Student: The target is the large ribosomal subunit protein mL49 from Gigasporaceae.

Its sequence: MQKGSRLTTLASPVIKYVQYPYYINRTSNKSLPVYIDLKNGRTRILTILRRIEGDIQALRDDIKKDLFPKDHSTHSKVTINHTNNNVVIKGDYCFVLKKWLMDKGF

The starting minibinder: DNNYVRQEYEIGGKEFAHPFRLKDVKKDKRLLDELLEKAKEKGISEKDRKIILEAFEKFLEKLKKQQ

Here is the predicted structure of the unmutated complex.
């Protein structure tokens, strides 16, 4: 605890302001806007990310890069619904995506 | 438009980030409350939270001068 605070205090909270390509708005209840959608009578599960601002393709690309790299079976199944500006992932990845968003600070 | 920011903090051996929209800079209280809530969630001490707030307020003043 103490060994990091002195160096951190001298060096760190003014690291830099970094322009960023996208933003995700939490709901009024402070929840991350990640939902599961189930098709009637089927086991088809979709994970849906809503309330996206900015460069949605950059967001999709970051998700693929960090969570579903090229050799992952879900890599090709991270899509954008341009009608509602949602990111859609085939499969049940709600927990994984929420953790990833929290790690980025959303 | 390209008006989003993500600041990264490292203090007291802990790390967290604070993304926000530049259009919300005029809503200082909301941004400060967000920053404090995130720092609290990460277990950052009251002393270190004051340091973070001061740094962020200085940053907001710089942004307002650019407008």
């Amino acid at each position: 605890m103490q060994k990091g605070s002195r160096l951190t205090t001298l060096a760190s909270p003014v690291i830099k302001y970094v322009q960023y390509p996208y933003y995700i708005n939490r709901t009024s209840n402070k929840s991350l806007p990640v939902y599961i959608d189930l098709k009637n009578g089927r086991t088809r599960i979709l994970t849906i990310l809503r309330r996206i601002e900015g460069d949605i393709q950059a967001l999709r690309d970051d998700i693929k890069k960090d969570l579903f790299p090229k050799d992952h079976s879900t890599h090709s199944k991270v899509t954008i619904n341009h009608t509602n500006n949602n990111v859609v992932i085939k499969g049940d990845y709600c927990f994984v995506l929420k953790k990833w968003l929290m790690d980025k600070g959303f | 438009d390209n008006n989003y920011v993500r600041q990264e903090y490292e203090i007291g051996g802990k790390e967290f980030a604070h993304p926000f929209r530049l259009k919300d800079v005029k809503k200082d209280k909301r941004l400060l409350d967000e920053l404090l809530e995130k720092a609290k969630e990460k277990g950052i001490s009251e002393k270190d939270r004051k340091i973070i707030l001061e740094a962020f307020e200085k940053f907001l003043e710089k942004l307002k001068k650019q407008q």

Tutor: Every structure and binding outcome here is a prediction from modelled complexes, not a measurement.

Student: What do the binder mutations N3G and G12L do in the first round?

Tutor: Predicted binding is essentially unchanged. Both positions lie in loops, and neither holds a lasting contact with the target before or after. The starting design remains the reference, the design that each new variant is built on and compared with.

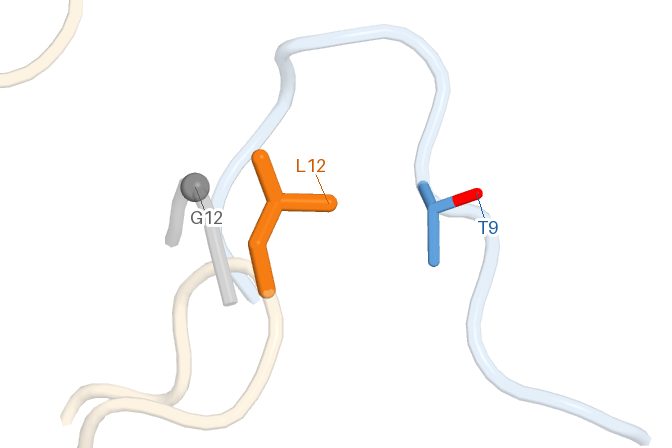
G12L near target T9, with the old binder overlaid on the new pose, the old side chain in gray, the new in orange and target residues in blue. These views use one predicted model apiece and draw its polar contacts as dashes; only those that persist from model to model count as bonds in the text.

Student: What about Y4F together with A17E?

Tutor: Predicted affinity is lower, so neither is kept. In the binder's first strand, Y4 lies against target Y20, Y22, Y23, E53 and G54. Phenylalanine preserves those contacts but lacks the hydroxyl, and the hydrogen bond to the G54 backbone disappears. Meanwhile E17, in the second strand, brings an acid near target D103. Either mutation could be responsible.

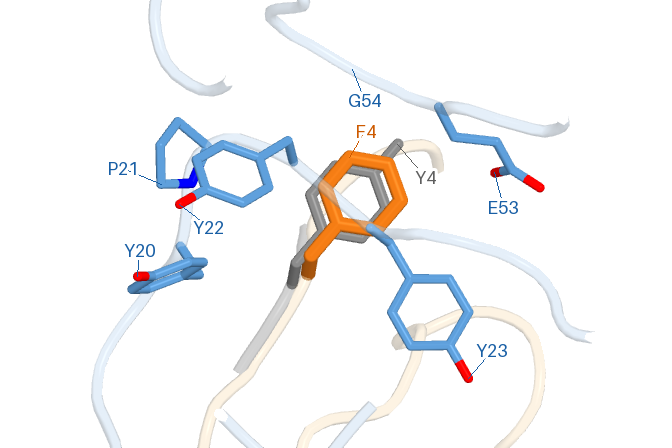
Y4F with target Y20, P21, Y22, Y23, E53 and G54.

Student: And D1S with P19N?

Tutor: The modelled interface improves, and this becomes the reference. Binder P19, in the second strand, rests against target Y23, G105 and F106, but proline has no backbone NH to donate. N19 stays against the last two and forms a backbone hydrogen bond with G105. S1 only grazes target Q19 and Y20, while binder K42 gains a salt bridge to target D103. The new backbone bond is a plausible cause, though the mutations are not separated.

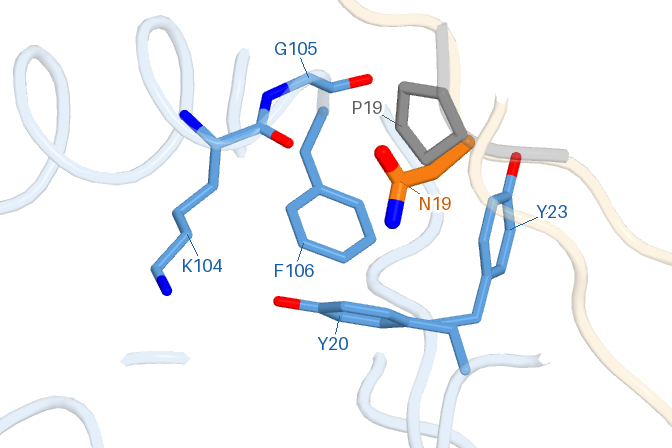
P19N with target Y20, Y23, K104, G105 and F106.

Student: What happens with N19D?

Tutor: It is predicted to destabilize the complex, and N19 stays. Aspartate loses the bond to target G105 and the pose shifts, with binder Y4 switching its backbone pairing from target Y20 to V18. F106 ends the target chain as modelled, so its terminal carboxylate may repel an acid here.

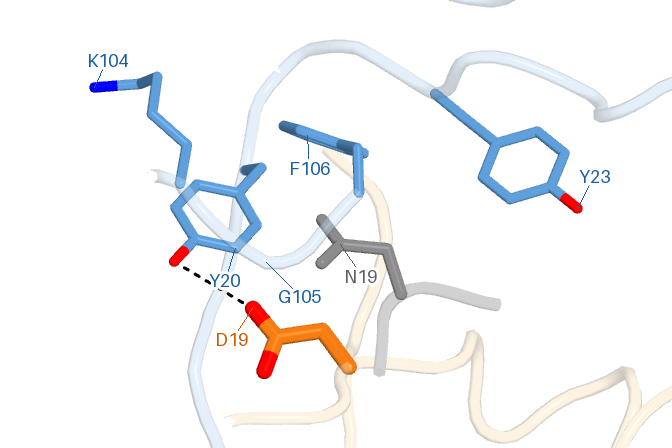
N19D with target Y20, Y23, K104, G105 and F106.

Student: How does E10A fare?

Tutor: Predicted affinity is about the same, and the reference stands. This first-strand residue pairs with target V14 through its backbone, which alanine does too. Glutamate's additional contact with V14 appears dispensable.

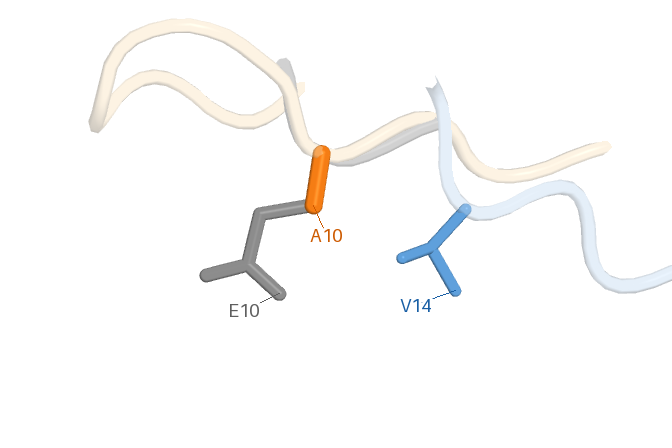
E10A with target V14.

Student: Next is K38R.

Tutor: Predicted binding is improved, so R38 is carried forward. In the binder's first helix, K38 hydrogen-bonds to the backbone of target G105 and F106. Arginine retains the F106 bond and lies against both F106 and R26. Its broad, flat guanidinium group may supply enough contact to offset sitting near the positive R26, as lysine also does.

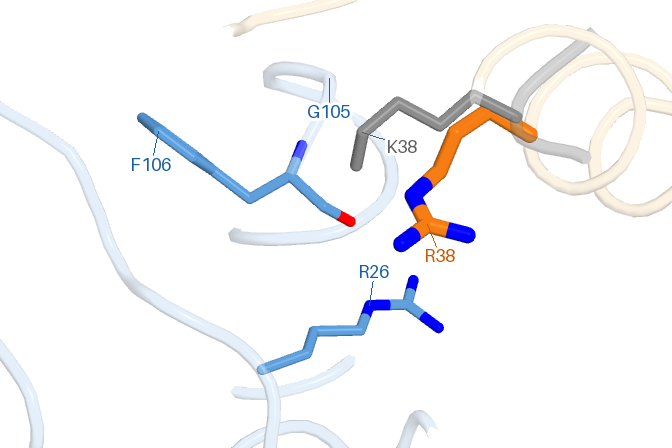
K38R with target R26, G105 and F106.

Student: What does Y9M do?

Tutor: Predicted affinity is higher, and this variant is the new reference. Both side chains reach from the first strand to target I15. Elsewhere, binder N19 comes against target Y23 and binder F56 against target Y17, while R38 loses its contact with F106. Flexible methionine may let the surfaces settle together differently, but the contacts at position 9 alone don't explain the gain.

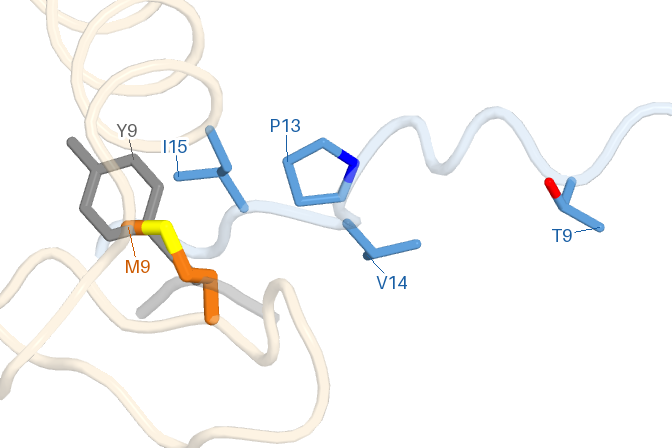
Y9M with target T9, P13, V14 and I15.

Student: And N19F?

Tutor: Predicted binding holds level, so N19 remains. Phenylalanine keeps the backbone bond to target G105 and adds contact with Y20 and K104, although binder Y4 loses its bond to G54. The site evidently has room for a large neutral residue without rewarding the bulk.

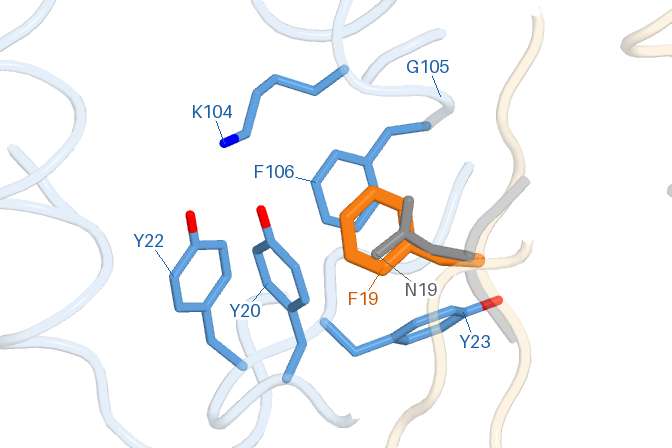
N19F with target Y20, Y22, Y23, K104, G105 and F106.

Student: What comes of combining F20R and A55D?

Tutor: The modelled interface deteriorates sharply, and both are dropped. Binder position 20, in the second strand, only skims target Y23 with either side chain. In the second helix, A55 sits at the edge of target I15 and Y17; D55 presses against I15 and hydrogen-bonds to Y17, while binder F56 loses Y17. Burying either new charge among hydrophobic groups could be costly, but their effects can't be told apart.

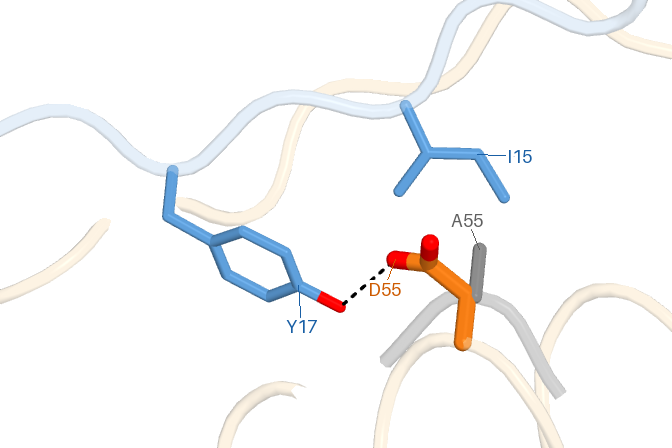
A55D with target I15 and Y17.

Student: What about A17E by itself?

Tutor: Predicted binding is reduced, so alanine stays. Binder A17 lightly brushes target K104 and G105, and glutamate also approaches D103 without forming a salt bridge to K104. Repulsion from D103 is a reasonable inference. This mutation could therefore account for the earlier loss alongside Y4F, leaving the value of the Y4 hydroxyl unsettled.

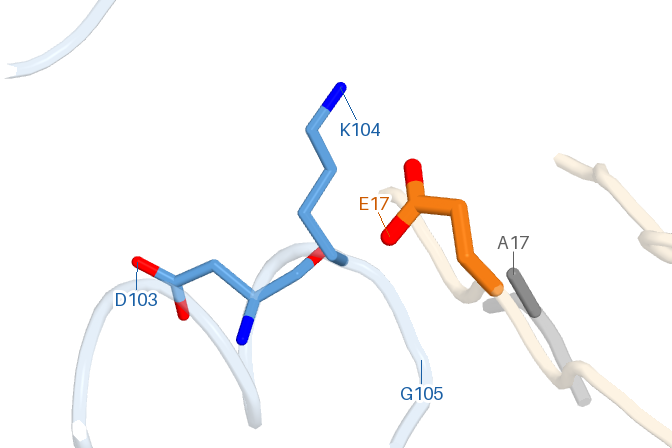
A17E with target D103, K104 and G105.

Student: How does R38F compare?

Tutor: Predicted affinity is much the same, and R38 is retained. Phenylalanine leaves target R26 and lies against M102, G105 and F106 instead. A positive charge thus seems unnecessary here. Arginine and phenylalanine both offer a flat group, which may be what suits this surface better than lysine's narrow chain.

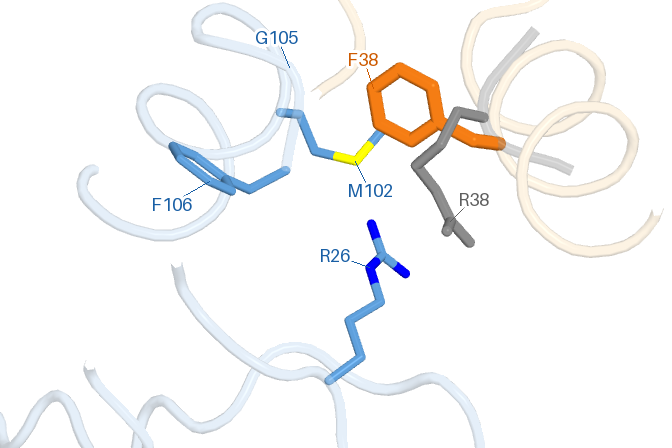
R38F with target R26, M102, G105 and F106.

Student: And N2H?

Tutor: The modelled interface neither improves nor deteriorates appreciably, so the reference stands. In the reference, this loop residue has no persistent partner. Histidine reaches target Q19, but binder Y4 loses its bond to G54, and the added peripheral contact brings no net benefit.

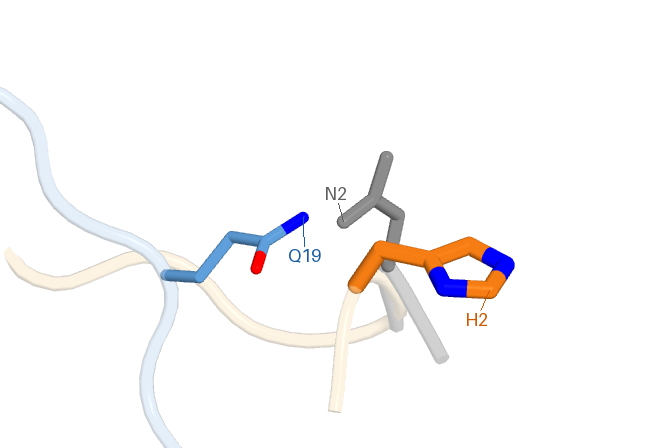
N2H with target Q19.

Student: What happens with I11K?

Tutor: Predicted affinity is far lower, and I11 stays. Isoleucine in the first strand rests against target P13, a nonpolar partner. With lysine, the binder cannot be placed reliably, so there are no new contacts to interpret. A charge may disrupt that hydrophobic patch or the binder's own fold.

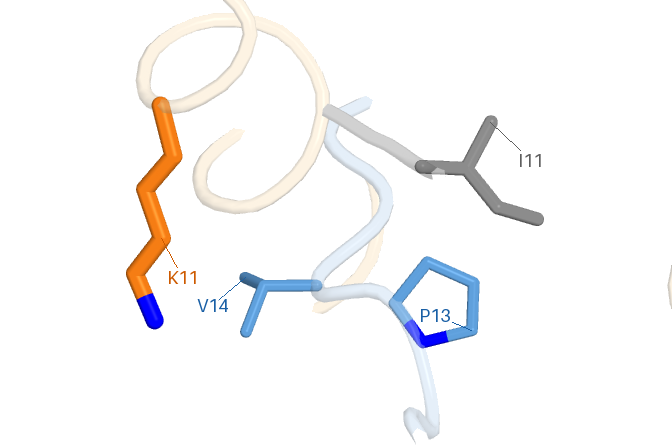
I11K near target P13 and V14, with the variant overlaid on the earlier design's pose.

Student: Next, R6I with N19H.

Tutor: The pair is predicted to destabilize the complex strongly, and neither is kept. In the first strand, I6 preserves the backbone pairing with target V18 and contact with Y20, but cannot make arginine's hydrogen bond to the K104 backbone. H19 keeps the G105 bond and adds one to the Y22 backbone. Since position 19 tolerates phenylalanine, losing R6 is the likelier cause, though that isn't isolated.

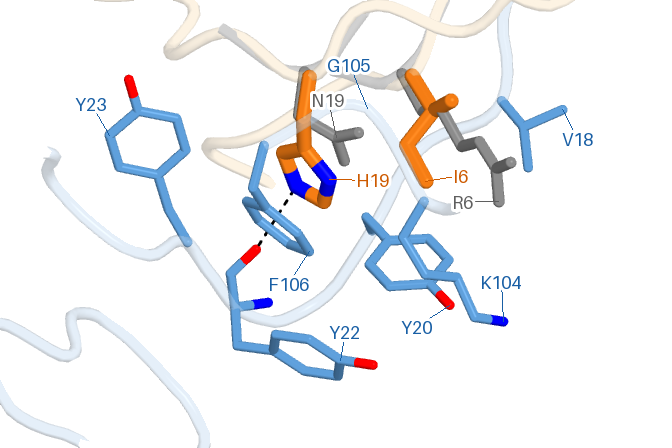
R6I and N19H with target V18, Y20, Y22, Y23, K104, G105 and F106.

Student: What does R21K do?

Tutor: Predicted binding is effectively unchanged, and R21 remains. From the second strand, either residue lies along target Y23 and forms a salt bridge with E53; lysine also hydrogen-bonds to N25. A long chain with a positive tip seems to be what counts.

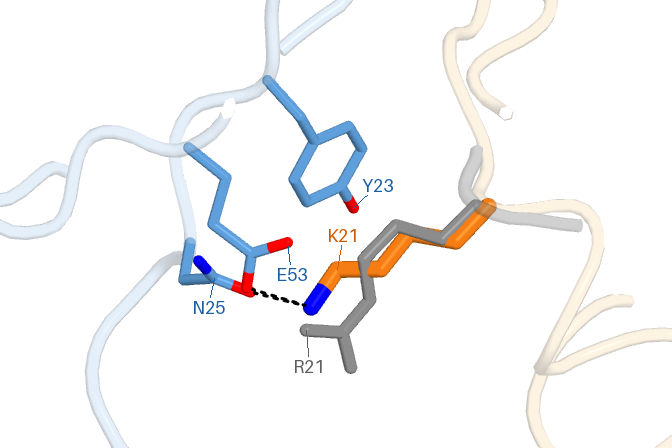
R21K with target Y23, N25 and E53.

Student: And F20E?

Tutor: Predicted binding is greatly reduced, so F20 stays. Neither side chain has more than glancing contact with target Y23, yet binder V5 loses target Y17 and binder I11 loses P13. F20 may support the binder's core and hold the first strand in place. That would also fit the loss in the round containing F20R, which introduces the opposite charge.

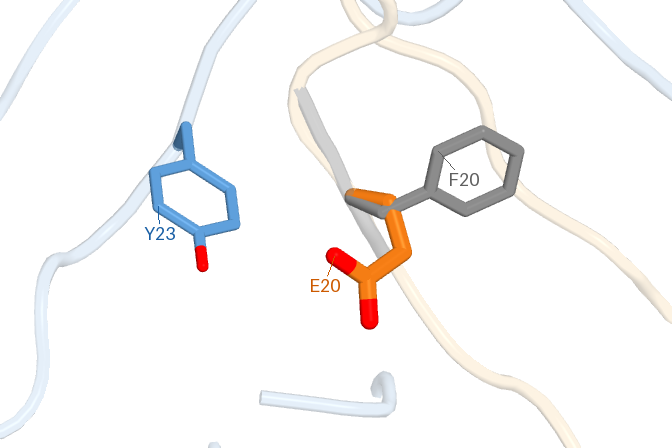
F20E with target Y23.

Student: How about A55G?

Tutor: Predicted affinity stays roughly where it is, and the reference is kept. Removing the methyl group gives up only a faint contact with target I15, and glycine remains near Y17. Alanine seems to contribute little directly, which doesn't show whether aspartate alone would be tolerated.

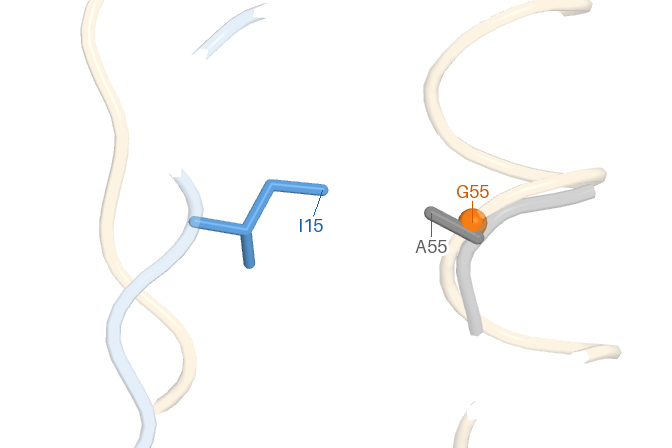
A55G with target I15.

Student: What about Y4N with H18T?

Tutor: The modelled interface deteriorates markedly, and both are discarded. N4 keeps the backbone pairing with target Y20 and still meets Y22 and Y23, but loses the ring's contact with Y20 and the hydrogen bonds to E53 and G54. Position 18, in the second strand, only brushes target G105 either way. The missing ring is the more obvious explanation, though H18T may contribute.

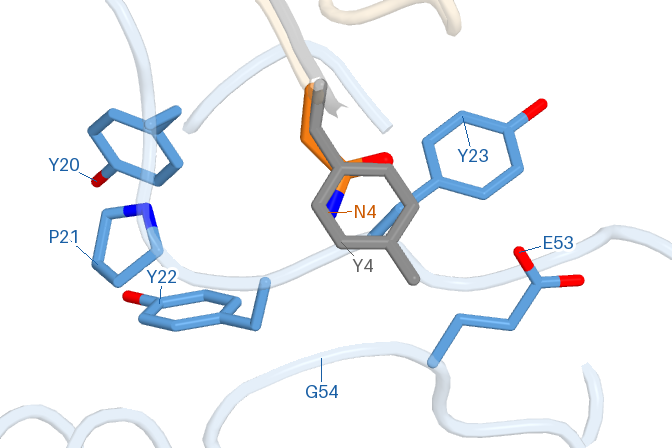
Y4N with target Y20, P21, Y22, Y23, E53 and G54.

Student: Which design is best overall?

Tutor: The one carrying D1S, Y9M, P19N and K38R. Its predicted affinity is far higher than the starting design's, and its interface is modelled with confidence.

Its sequence: SNNYVRQEMEIGGKEFAHNFRLKDVKKDKRLLDELLERAKEKGISEKDRKIILEAFEKFLEKLKKQQ

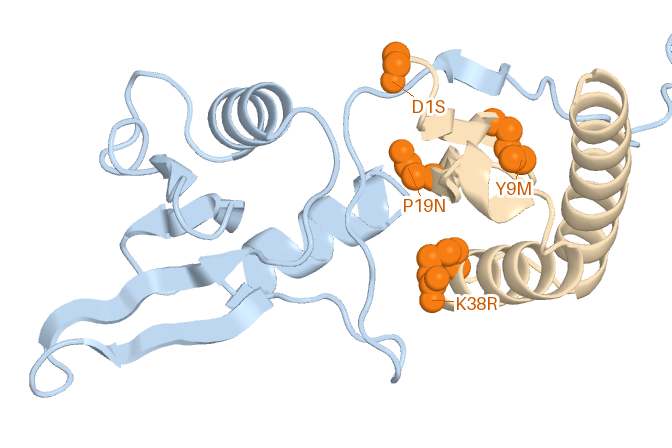
The whole final complex, with the target in pale blue, the binder in pale orange and side chains that differ from the start as orange spheres.

Student: So what does this target want from a binder?

Tutor: The predictions favor a strand running alongside the target's own, with binder Y4, R6 and E8 pairing through their backbones with target Y20, V18 and K16. Position 4 appears to want an aromatic ring among target Y20, Y22 and Y23, and position 6 a long donor reaching the K104 backbone, though both inferences rest on paired mutations.

Target P13, I15 and Y17 are met mostly by nonpolar side chains: binder V5, M9, I11, I51, F56 and F59, with methionine favored over tyrosine at 9. At the target's C-terminal end, the predictions favor a neutral residue at binder 19 whose backbone bonds to G105, and arginine or phenylalanine at 38. Either arginine or lysine at 21 serves target E53, while binder E8, E41 and K42 form salt bridges with target K16, R26 and D103.

The predictions disfavor acids at binder 17 and 19, lysine at 11 and a charge in place of F20, which matters despite hardly meeting the target. Extra contacts alone, as with N2H or N19F, bring no predicted gain.